# Design review: a nanobody against holo-[acyl-carrier-protein] synthase

The nanobody covers a mostly helical surface of holo-[acyl-carrier-protein] synthase from Betaproteobacteria. Hydrophobic side chains lie among arginines there, with a strand and a loop completing the site. All structures and outcomes described here are computed, and none has been checked by experiment.

Target sequence: MIVGIGTDVVVIARMRALYDRWGDRLVNRILGEQERQVFQARLGRGQAGLARAVSYLAKRFAAKEAVGKALGCGLSSPMSLHSLQVLNNAAGAPQAVAQKGLASYLSERGLVVHISVSDEQDLAQAFAIVESQPPLSSH

Starting nanobody: EVQLVESGGGLVQAGESLRLSCAASGSISVVFTAGWYRQPPGKQREGVAAITIFGKTYYAESVKGRFAISKANAKNTVYLQMNSLRPEDTAVYYCKVDTLDGIYWGQGTQVTVSS

The two are predicted to dock like this:
């Protein structure tokens, strides 16, 4: 059963302006540890790498806001910018990986988060679905 | 050092409106989320409304359609417009900002709504 949906759009140029002013402090505040590793790898690819790194940052922020909207709490508890990482699976698809208090919150309520992330021209877009599932059996 | 100063609280009758302000003093870095929390008498502090860096807004279900959060970035100020007030809105209202440098809370302003 779907219990929440959320969408978000981030203008990539606005994220770029913040990055130009605040640099790594901004990145560290938005991205979790594994996400930061991906950001830094993209950044290291010269000028084209900067554009891809900023797009990555914008897409991750949009995804976290979309999930917060789908949960109805925004970026307030149980959500925070670091309670969720958006990491690619082996097929390269982005997956929402809940951590800390968010992971407990979702597990206790039998909730699963699905996301879709894309960019088009100057926009980073994210869509999130929260669905309820039967409680997991004890293993 | 950043200090948050709330204003605009007071005593009003049910159905009336108030506008709360939260002004940040000092040099403030990027604000990722600013919001309002409230603590009703004898209850735990609860979230009321929030606004994020790019302007998305979020509301507690009990205040949707009645309250509106906004910000004036040039003034480092966050506002809460509270319309159609009810006695259950009686609480101490706190502003909170989540910045690059950490989380800051205001000292709170009392809102009392009589029936």
């Amino acid at each position: 059963m779907i219990v929440g949906i959320g969408t978000d759009v981030v203008v990539i140029a606005r994220m770029r302006a913040l990055y130009d002013r605040w640099g790594d402090r901004l990145v560290n505040r938005i991205l979790g540890e594994q996400e930061r590793q991906v950001f830094q790898a993209r950044l290291g690819r010269g000028q084209a790498g900067l554009a891809r790194a900023v797009s990555y940052l914008a897409k991750r922020f949009a995804a976290k806001e979309a999930v917060g909207k789908a949960l109805g709490c925004g970026l307030s508890s149980p959500m925070s910018l670091h309670s969720l990482q958006v990491l690619n699976n082996a097929a390269g698809a982005p997956q929402a990986v809940a951590q800390k208090g968010l992971a407990s919150y979702l597990s206790e309520r039998g909730l699963v988060v699905h996301i879709s992330v894309s960019d088009e021209q100057d926009l980073a877009q994210a869509f999130a679905i929260v669905e309820s599932q039967p409680p997991l059996s004890s293993h | 050092e950043v200090q948050l100063v709330e204003s605009g609280g007071g005593l009003v009758q049910a159905g009336e409106s108030l506008r709360l302000s939260c002004a940040a003093s000092g040099s403030i870095s990027v604000v990722f989320t600013a919001g309002w929390y409230r603590q009703p008498p004898g209850k735990q502090r609860e979230g009321v409304a929030a606004i994020t860096i790019f302007g998305k807004t979020y509301y507690a279900e009990s205040v949707k359609g009645r309250f509106a959060i906004s910000k004036a970035n040039a003034k480092n100020t966050v506002y809460l417009q509270m319309n159609s007030l009810r006695p259950e809105d009686t609480a101490v209202y706190y502003c909170k900002v989540d910045t690059l440098d950490g989380i800051y809370w205001g000292q709170g302003t009392q809102v009392t709504v009589s029936s």

Numbering runs sequentially along each chain and follows no antibody scheme.

At the start, the binder's CDR2 places Phe54 against target Val10, Arg14, Met15, Leu18 and Phe61. CDR1 rests on target Trp22 and reaches target Leu26, Arg29, Ile30 and Leu81. In CDR3, Asp98 and Asp101 form salt bridges with target Arg29 and Arg25, respectively. Each trial modifies the current lead, which is initially this design.

## The arginines and the hydrophobic patch

In trial 1, with T52N+D98Q+L100D in place, predicted binding is weaker than for the current lead. Binder residue 52 loses its hydrogen bond to target Glu65, and residue 98 its salt bridge to target Arg29. Binder Asp100 pairs with target Arg25 but gives up leucine's packing against Trp22 and Arg29. The pose shifts, and the new charge pair apparently cannot cover the losses.

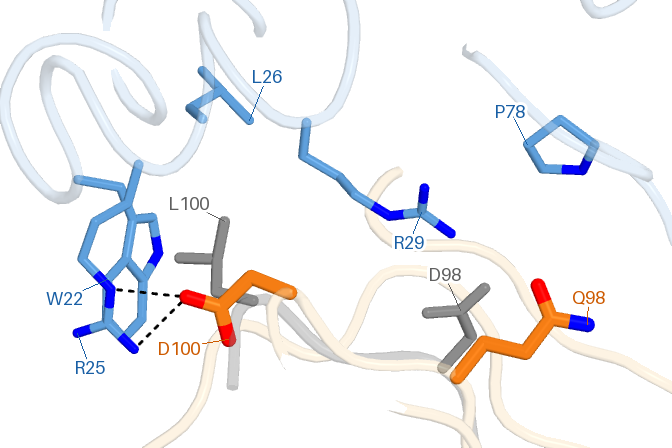
L100D and D98Q near target Trp22, Arg25 and Arg29, with old side chains gray, new ones orange and target residues blue. Each close-up shows one of several predicted models, with close polar atoms joined by dashes; some don't hold up in repeat predictions, and the text doesn't count them.

In trial 2, F32L+G55D+K56S, taken as a set, appears to favor binding in the model and becomes the current lead. Binder Asp55 adds a salt bridge to target Arg14, where glycine had no stable contact. Binder Ser56 trades lysine's salt bridge with target Asp8 for hydrogen bonds to Asp8 and Lys69. Binder Leu32 keeps only target Arg29 among phenylalanine's partners, so the polar gains in CDR2 are the likelier explanation.

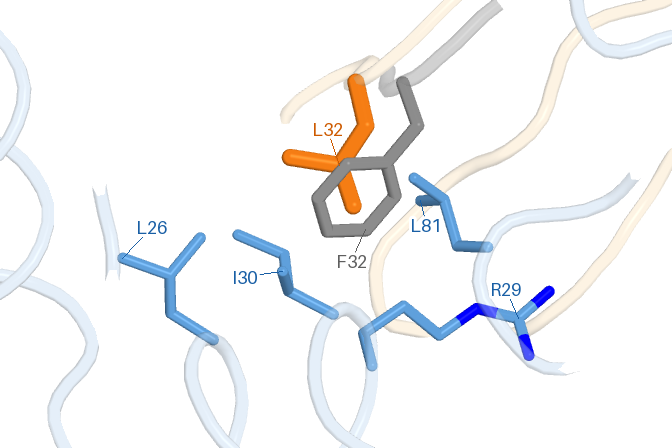
F32L beside target Leu26, Arg29, Ile30 and Leu81.

Relative to the current lead, I53A+D55A in trial 3 weakens the predicted association. Binder Ala53 retains the backbone hydrogen bond to target Arg14 but no longer reaches Leu18, while binder Ala55 cannot form the Arg14 salt bridge. Either loss could account for the decline.

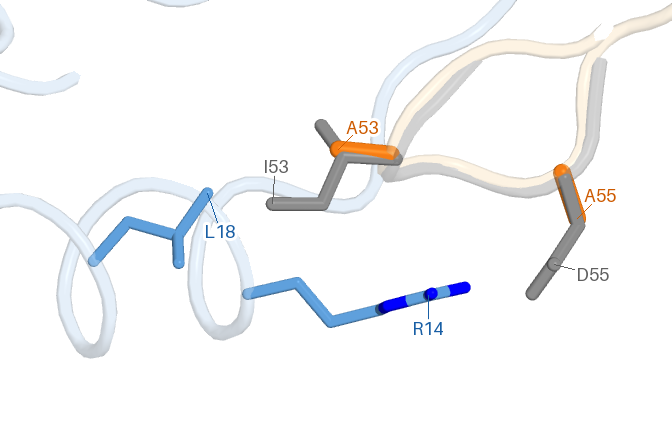
I53A and D55A with target Arg14 and Leu18.

Trial 4, F54L+T57S, is computed to reduce affinity. Binder Leu54 keeps most of phenylalanine's partners but loses target Met15, and binder residue 57 only grazes target Lys69 before and after. Leucine may cover the hydrophobic patch less fully than a flat ring, a cost that new hydrogen bonds to target Glu65 do not seem to offset.

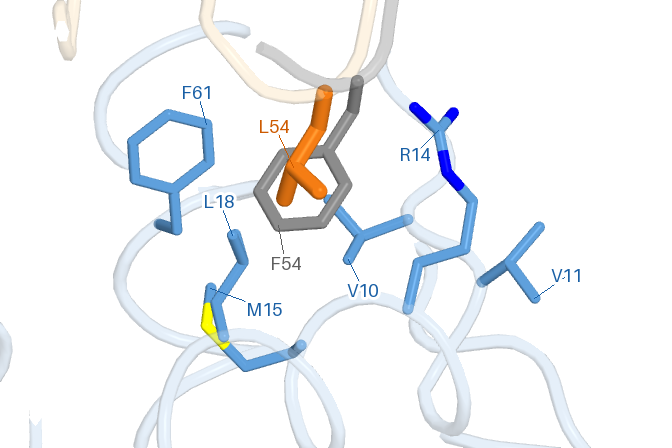
F54L among target Val10, Arg14, Met15, Leu18 and Phe61.

With L32G+F54I+Y58H in place for trial 5, predicted binding is far weaker, and the nanobody cannot be placed reliably. In the current lead, these binder positions contact target Arg29, the hydrophobic patch and the Gly72 to Gly74 loop, respectively. Shrinking them together plausibly removes too much support.

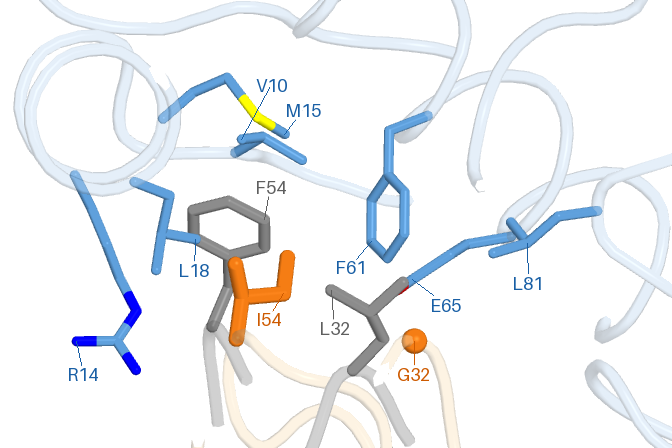
F54I and L32G with target Val10, Met15, Leu18, Phe61 and Leu81.

In trial 6, S29R+I53R+F54Y appears to disfavor modelled binding strongly. No dependable pose emerges, so the new contacts are unknown. One possibility is that binder Arg53 is a poor substitute for the isoleucine lying against target Leu18, since it brings positive charge close to target Arg14.

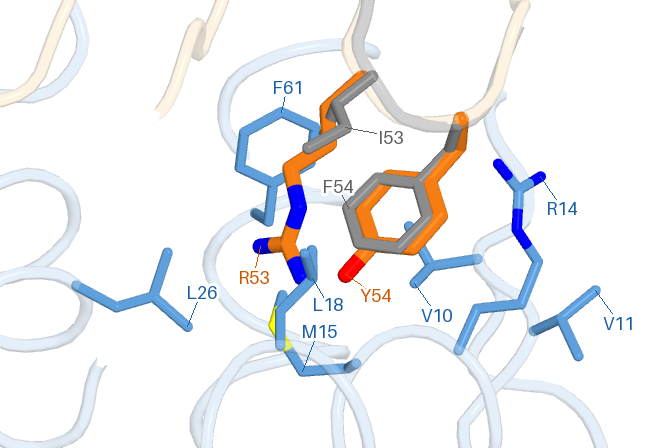
F54Y and I53R, overlaid on the earlier design's pose, near target Arg14, Met15, Leu18 and Phe61.

Against the current lead, L100W+I103Y in trial 7 greatly weakens the predicted association. Binder Trp100 still meets target Trp22, Arg25 and Arg29 but loses Leu26, while binder residue 103 remains peripheral. The bulky indole may fit less well than leucine, though the contacts hardly explain so large a drop.

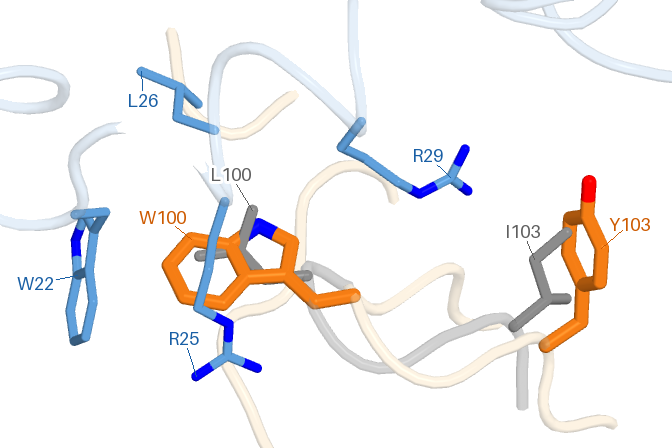
L100W and I103Y near target Trp22, Arg25, Leu26 and Arg29.

For trial 8, F54W+T57S+D98I, the prediction is a large loss of affinity. Binder Trp54 touches the same target residues as phenylalanine. However, binder Ile98 exchanges the salt bridge with target Arg29 for contact with Leu75, and binder Asp55 loses its bridge to target Arg14. The missing charge pairs may matter more than ring size itself.

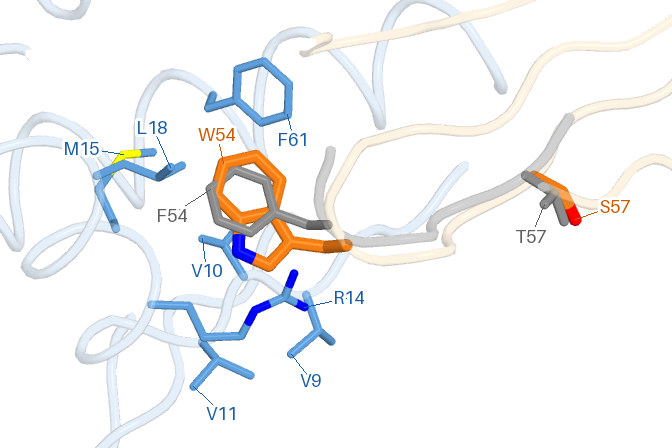
F54W and T57S with target Val10, Arg14, Met15, Leu18 and Phe61.

With L32T+D55N+Y58N in trial 9, binding is expected to be far weaker than for the current lead. Binder Thr32 scarcely reaches target Arg29, and neutral Asn55 forfeits the salt bridge to target Arg14. Binder Asn58 retains contact with target Gly74 but loses tyrosine's hold on Gly72 and Cys73. These scattered losses probably add up.

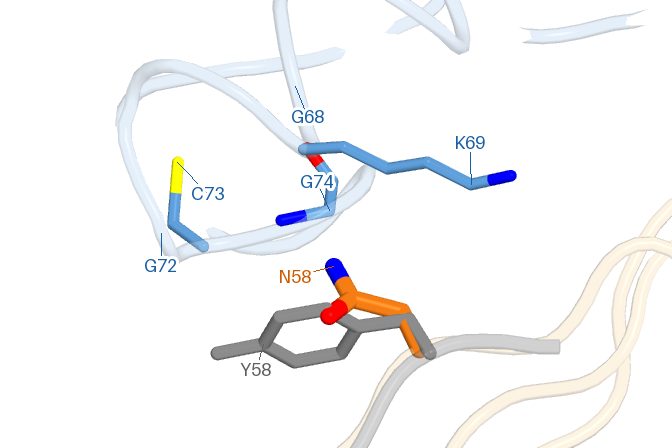
Y58N beside target Lys69, Gly72, Cys73 and Gly74.

In trial 10, the pair I53V+D98E appears to favor predicted binding and is carried forward. Binder Val53 preserves both the contact with target Leu18 and the backbone hydrogen bond to Arg14. Binder Glu98 keeps the salt bridge to target Arg29 and now also lies against that residue, suggesting that the extra methylene improves reach. Binder Ser29 regains contact with target Trp22.

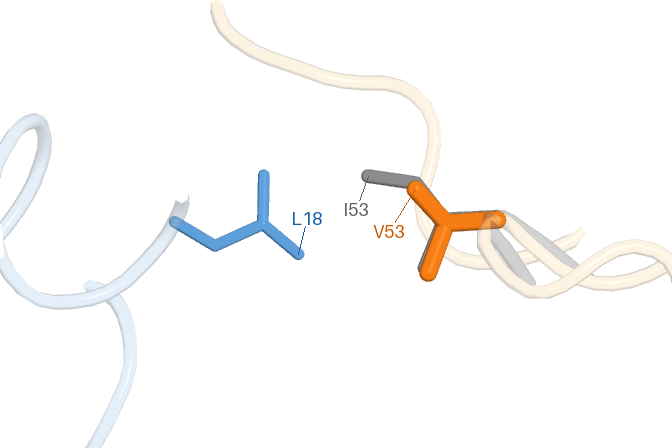
I53V beside target Leu18.

Relative to this new lead, S29A+T99H in trial 11 weakens the computed association. Binder Ala29 only brushes target Trp22, and binder His99 lacks threonine's backbone hydrogen bond to target Arg29. A side-chain change can disturb a backbone bond, perhaps here by altering how CDR3 sits.

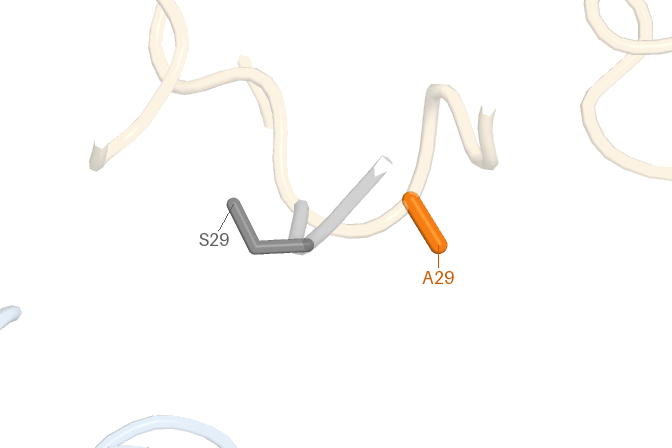
S29A, with the old binder overlaid on the new pose and no target residue near enough to draw.

Trial 12, L32E+V53M+T57D, is predicted to reduce affinity sharply and yields no trustworthy pose. Binder Leu32 and Val53 rest against target Arg29 and Leu18 in the current lead. Although glutamate might pair with that arginine, it would also sit near nonpolar target Leu26, Ile30 and Leu81, where burying a charge could be costly.

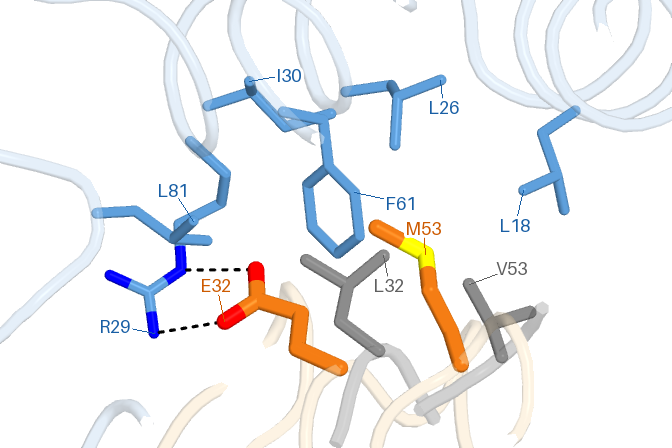
V53M and L32E with target Leu18, Leu26, Arg29, Ile30 and Leu81.

## The polar cluster and the target loop

With S29M+S56Q+G102Q in place in trial 13, modelled binding is far weaker. Binder Gln56 reaches the backbone of target Val9 but abandons serine's hydrogen bonds to Asp8 and Lys69. Binder Met29 still meets target Trp22, and Gln102 of the binder makes no lasting contact. The likeliest reading is that glutamine is too long for serine's polar site.

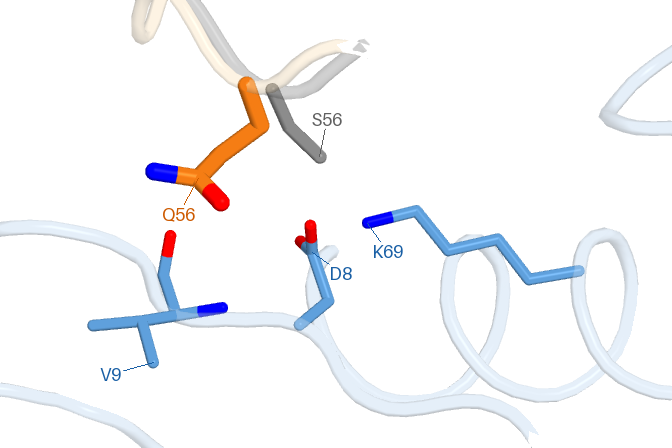
S56Q near target Asp8, Val9 and Lys69.

In trial 14, T33V+Y58A+T99D as a whole appears to favor binding in the model and becomes the current lead. Binder Val33 extends its nonpolar contact from target Leu75 to include Leu81, and binder Asp99 keeps the backbone bond to target Arg29. Binder Ala58 retains only target Cys73 from tyrosine's loop contacts. Elsewhere, binder Thr52 and Ser56 gain hydrogen bonds to target Glu65, and framework Tyr37 bonds to the backbone of target Ser77. The interface may settle more closely overall, but no single change can take the credit.

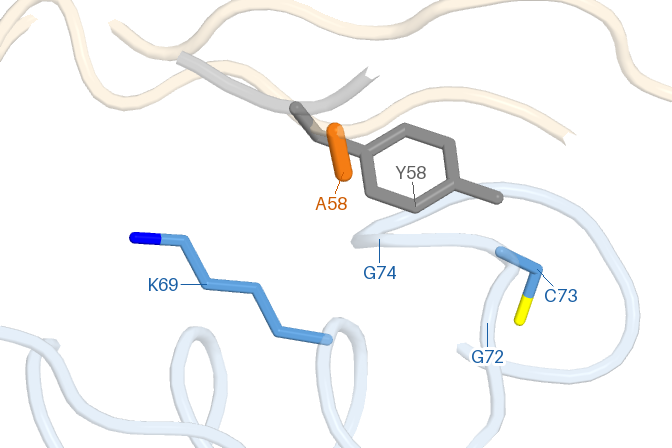
Y58A beside target Lys69, Gly72, Cys73 and Gly74.

Compared with the current lead, S56Y+A58Q+E98D in trial 15 greatly weakens the predicted association. Binder Tyr56 bonds to the backbone of target Thr7 in place of serine's hydrogen bonds to Asp8, Glu65 and Lys69. Binder Gln58 meets target Lys69 instead of Cys73, and binder Asp98 keeps its bridge to target Arg29 without the added packing. Disruption of the polar network is a plausible main cause.

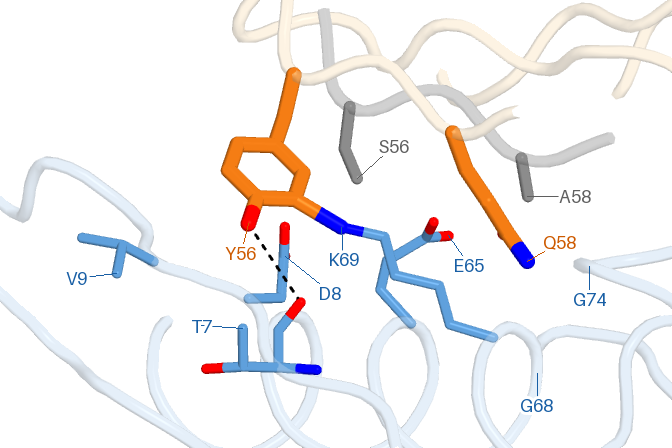
S56Y and A58Q with target Thr7, Asp8, Glu65 and Lys69.

For trial 16, V33T+S56D+Y59A, the prediction is much lower affinity, with no reliable placement of the binder. Binder Asp56 would put negative charge where serine bonds to target Asp8 and Glu65, so repulsion is a reasonable suspect. Restoring binder Thr33 may also sacrifice contact with target Leu81.

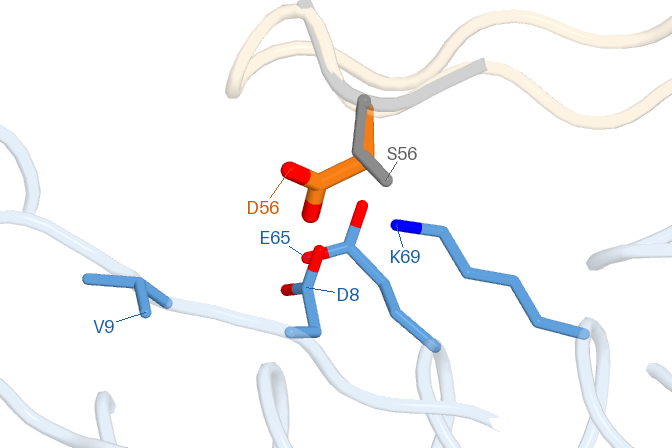
S56D, overlaid on the earlier design's pose, near target Asp8, Glu65 and Lys69.

## CDR2 beside target Leu18 and Phe61

With S29T+F54Y in trial 17, predicted binding is weaker than for the current lead. Binder Thr29 stays against target Trp22. Binder Tyr54 adds hydrogen bonds to the backbones of target Val11 and Met15, but both it and binder Val53 lose target Leu18. Accommodating the hydroxyl may cost more in hydrophobic fit than those bonds return.

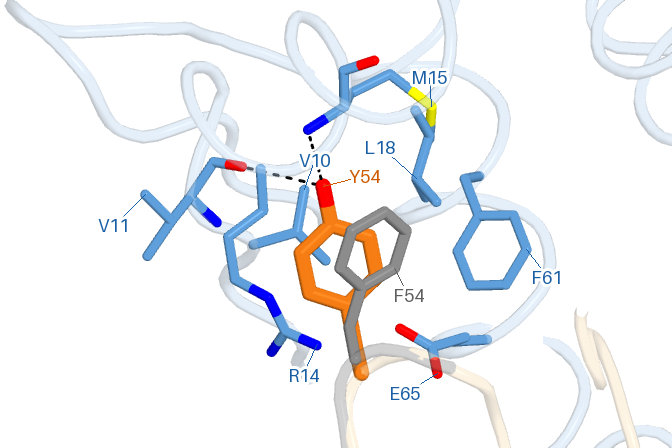
F54Y among target Val11, Arg14, Met15, Leu18 and Phe61.

In trial 18, A50M+V53K appears to disfavor modelled binding. Binder Met50 gains contact with target Gly74 and Leu75, and binder Lys53 keeps valine's interactions. However, binder Val33, Tyr37 and Ser56 lose their links to target Leu81, Ser77 and Glu65, respectively. The larger side chains may nudge the binder out of position, and lysine's charge may sit poorly near target Arg14.

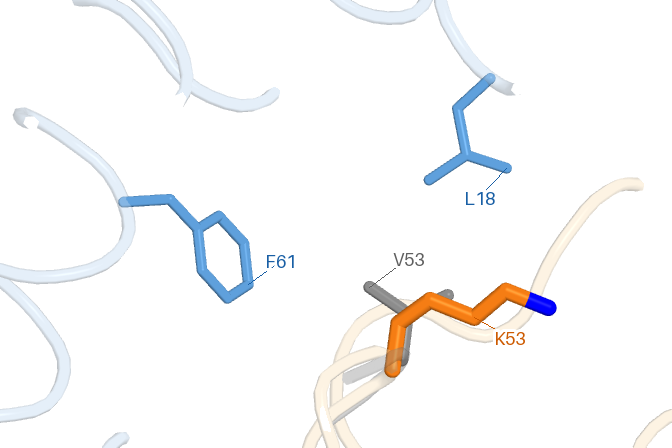
V53K beside target Leu18 and Phe61.

## The interface as a whole

The best design comes from trial 14 and carries F32L+T33V+I53V+G55D+K56S+Y58A+D98E+T99D. Its predicted binding is far better than the starting nanobody's, and its interface is modelled with confidence.

Final nanobody: EVQLVESGGGLVQAGESLRLSCAASGSISVVLVAGWYRQPPGKQREGVAAITVFDSTAYAESVKGRFAISKANAKNTVYLQMNSLRPEDTAVYYCKVEDLDGIYWGQGTQVTVSS

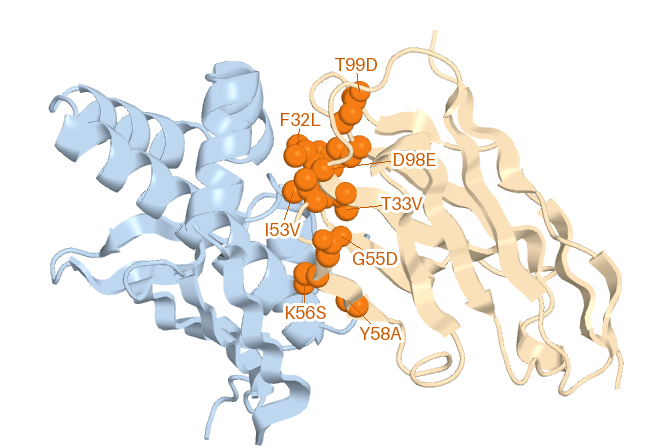
The final complex, with the target pale blue, the binder pale orange and side chains that differ from the start as orange spheres.

Every trial combines changes, so preferences at single positions are inferences. In the binder's CDR2, the predictions favor phenylalanine at 54 on the hydrophobic patch, a branched nonpolar residue at 53 against target Leu18, and aspartate at 55 facing target Arg14. Small hydroxyl residues at binder 52 and 56 suit the cluster of target Asp8, Glu65 and Lys69. Binder position 58 can be as small as alanine, at least alongside valine at 33 and aspartate at 99.

Around target Trp22, Arg25 and Arg29, the predictions favor binder leucines at 32 and 100 and glutamate at 98, with the unvaried Asp101 supplying another salt bridge. They disfavor removing the acids that face the target's arginines, replacing binder Phe54, placing positive charge at 53, making 32 tiny or polar, and putting a bulky or acidic side chain at 56.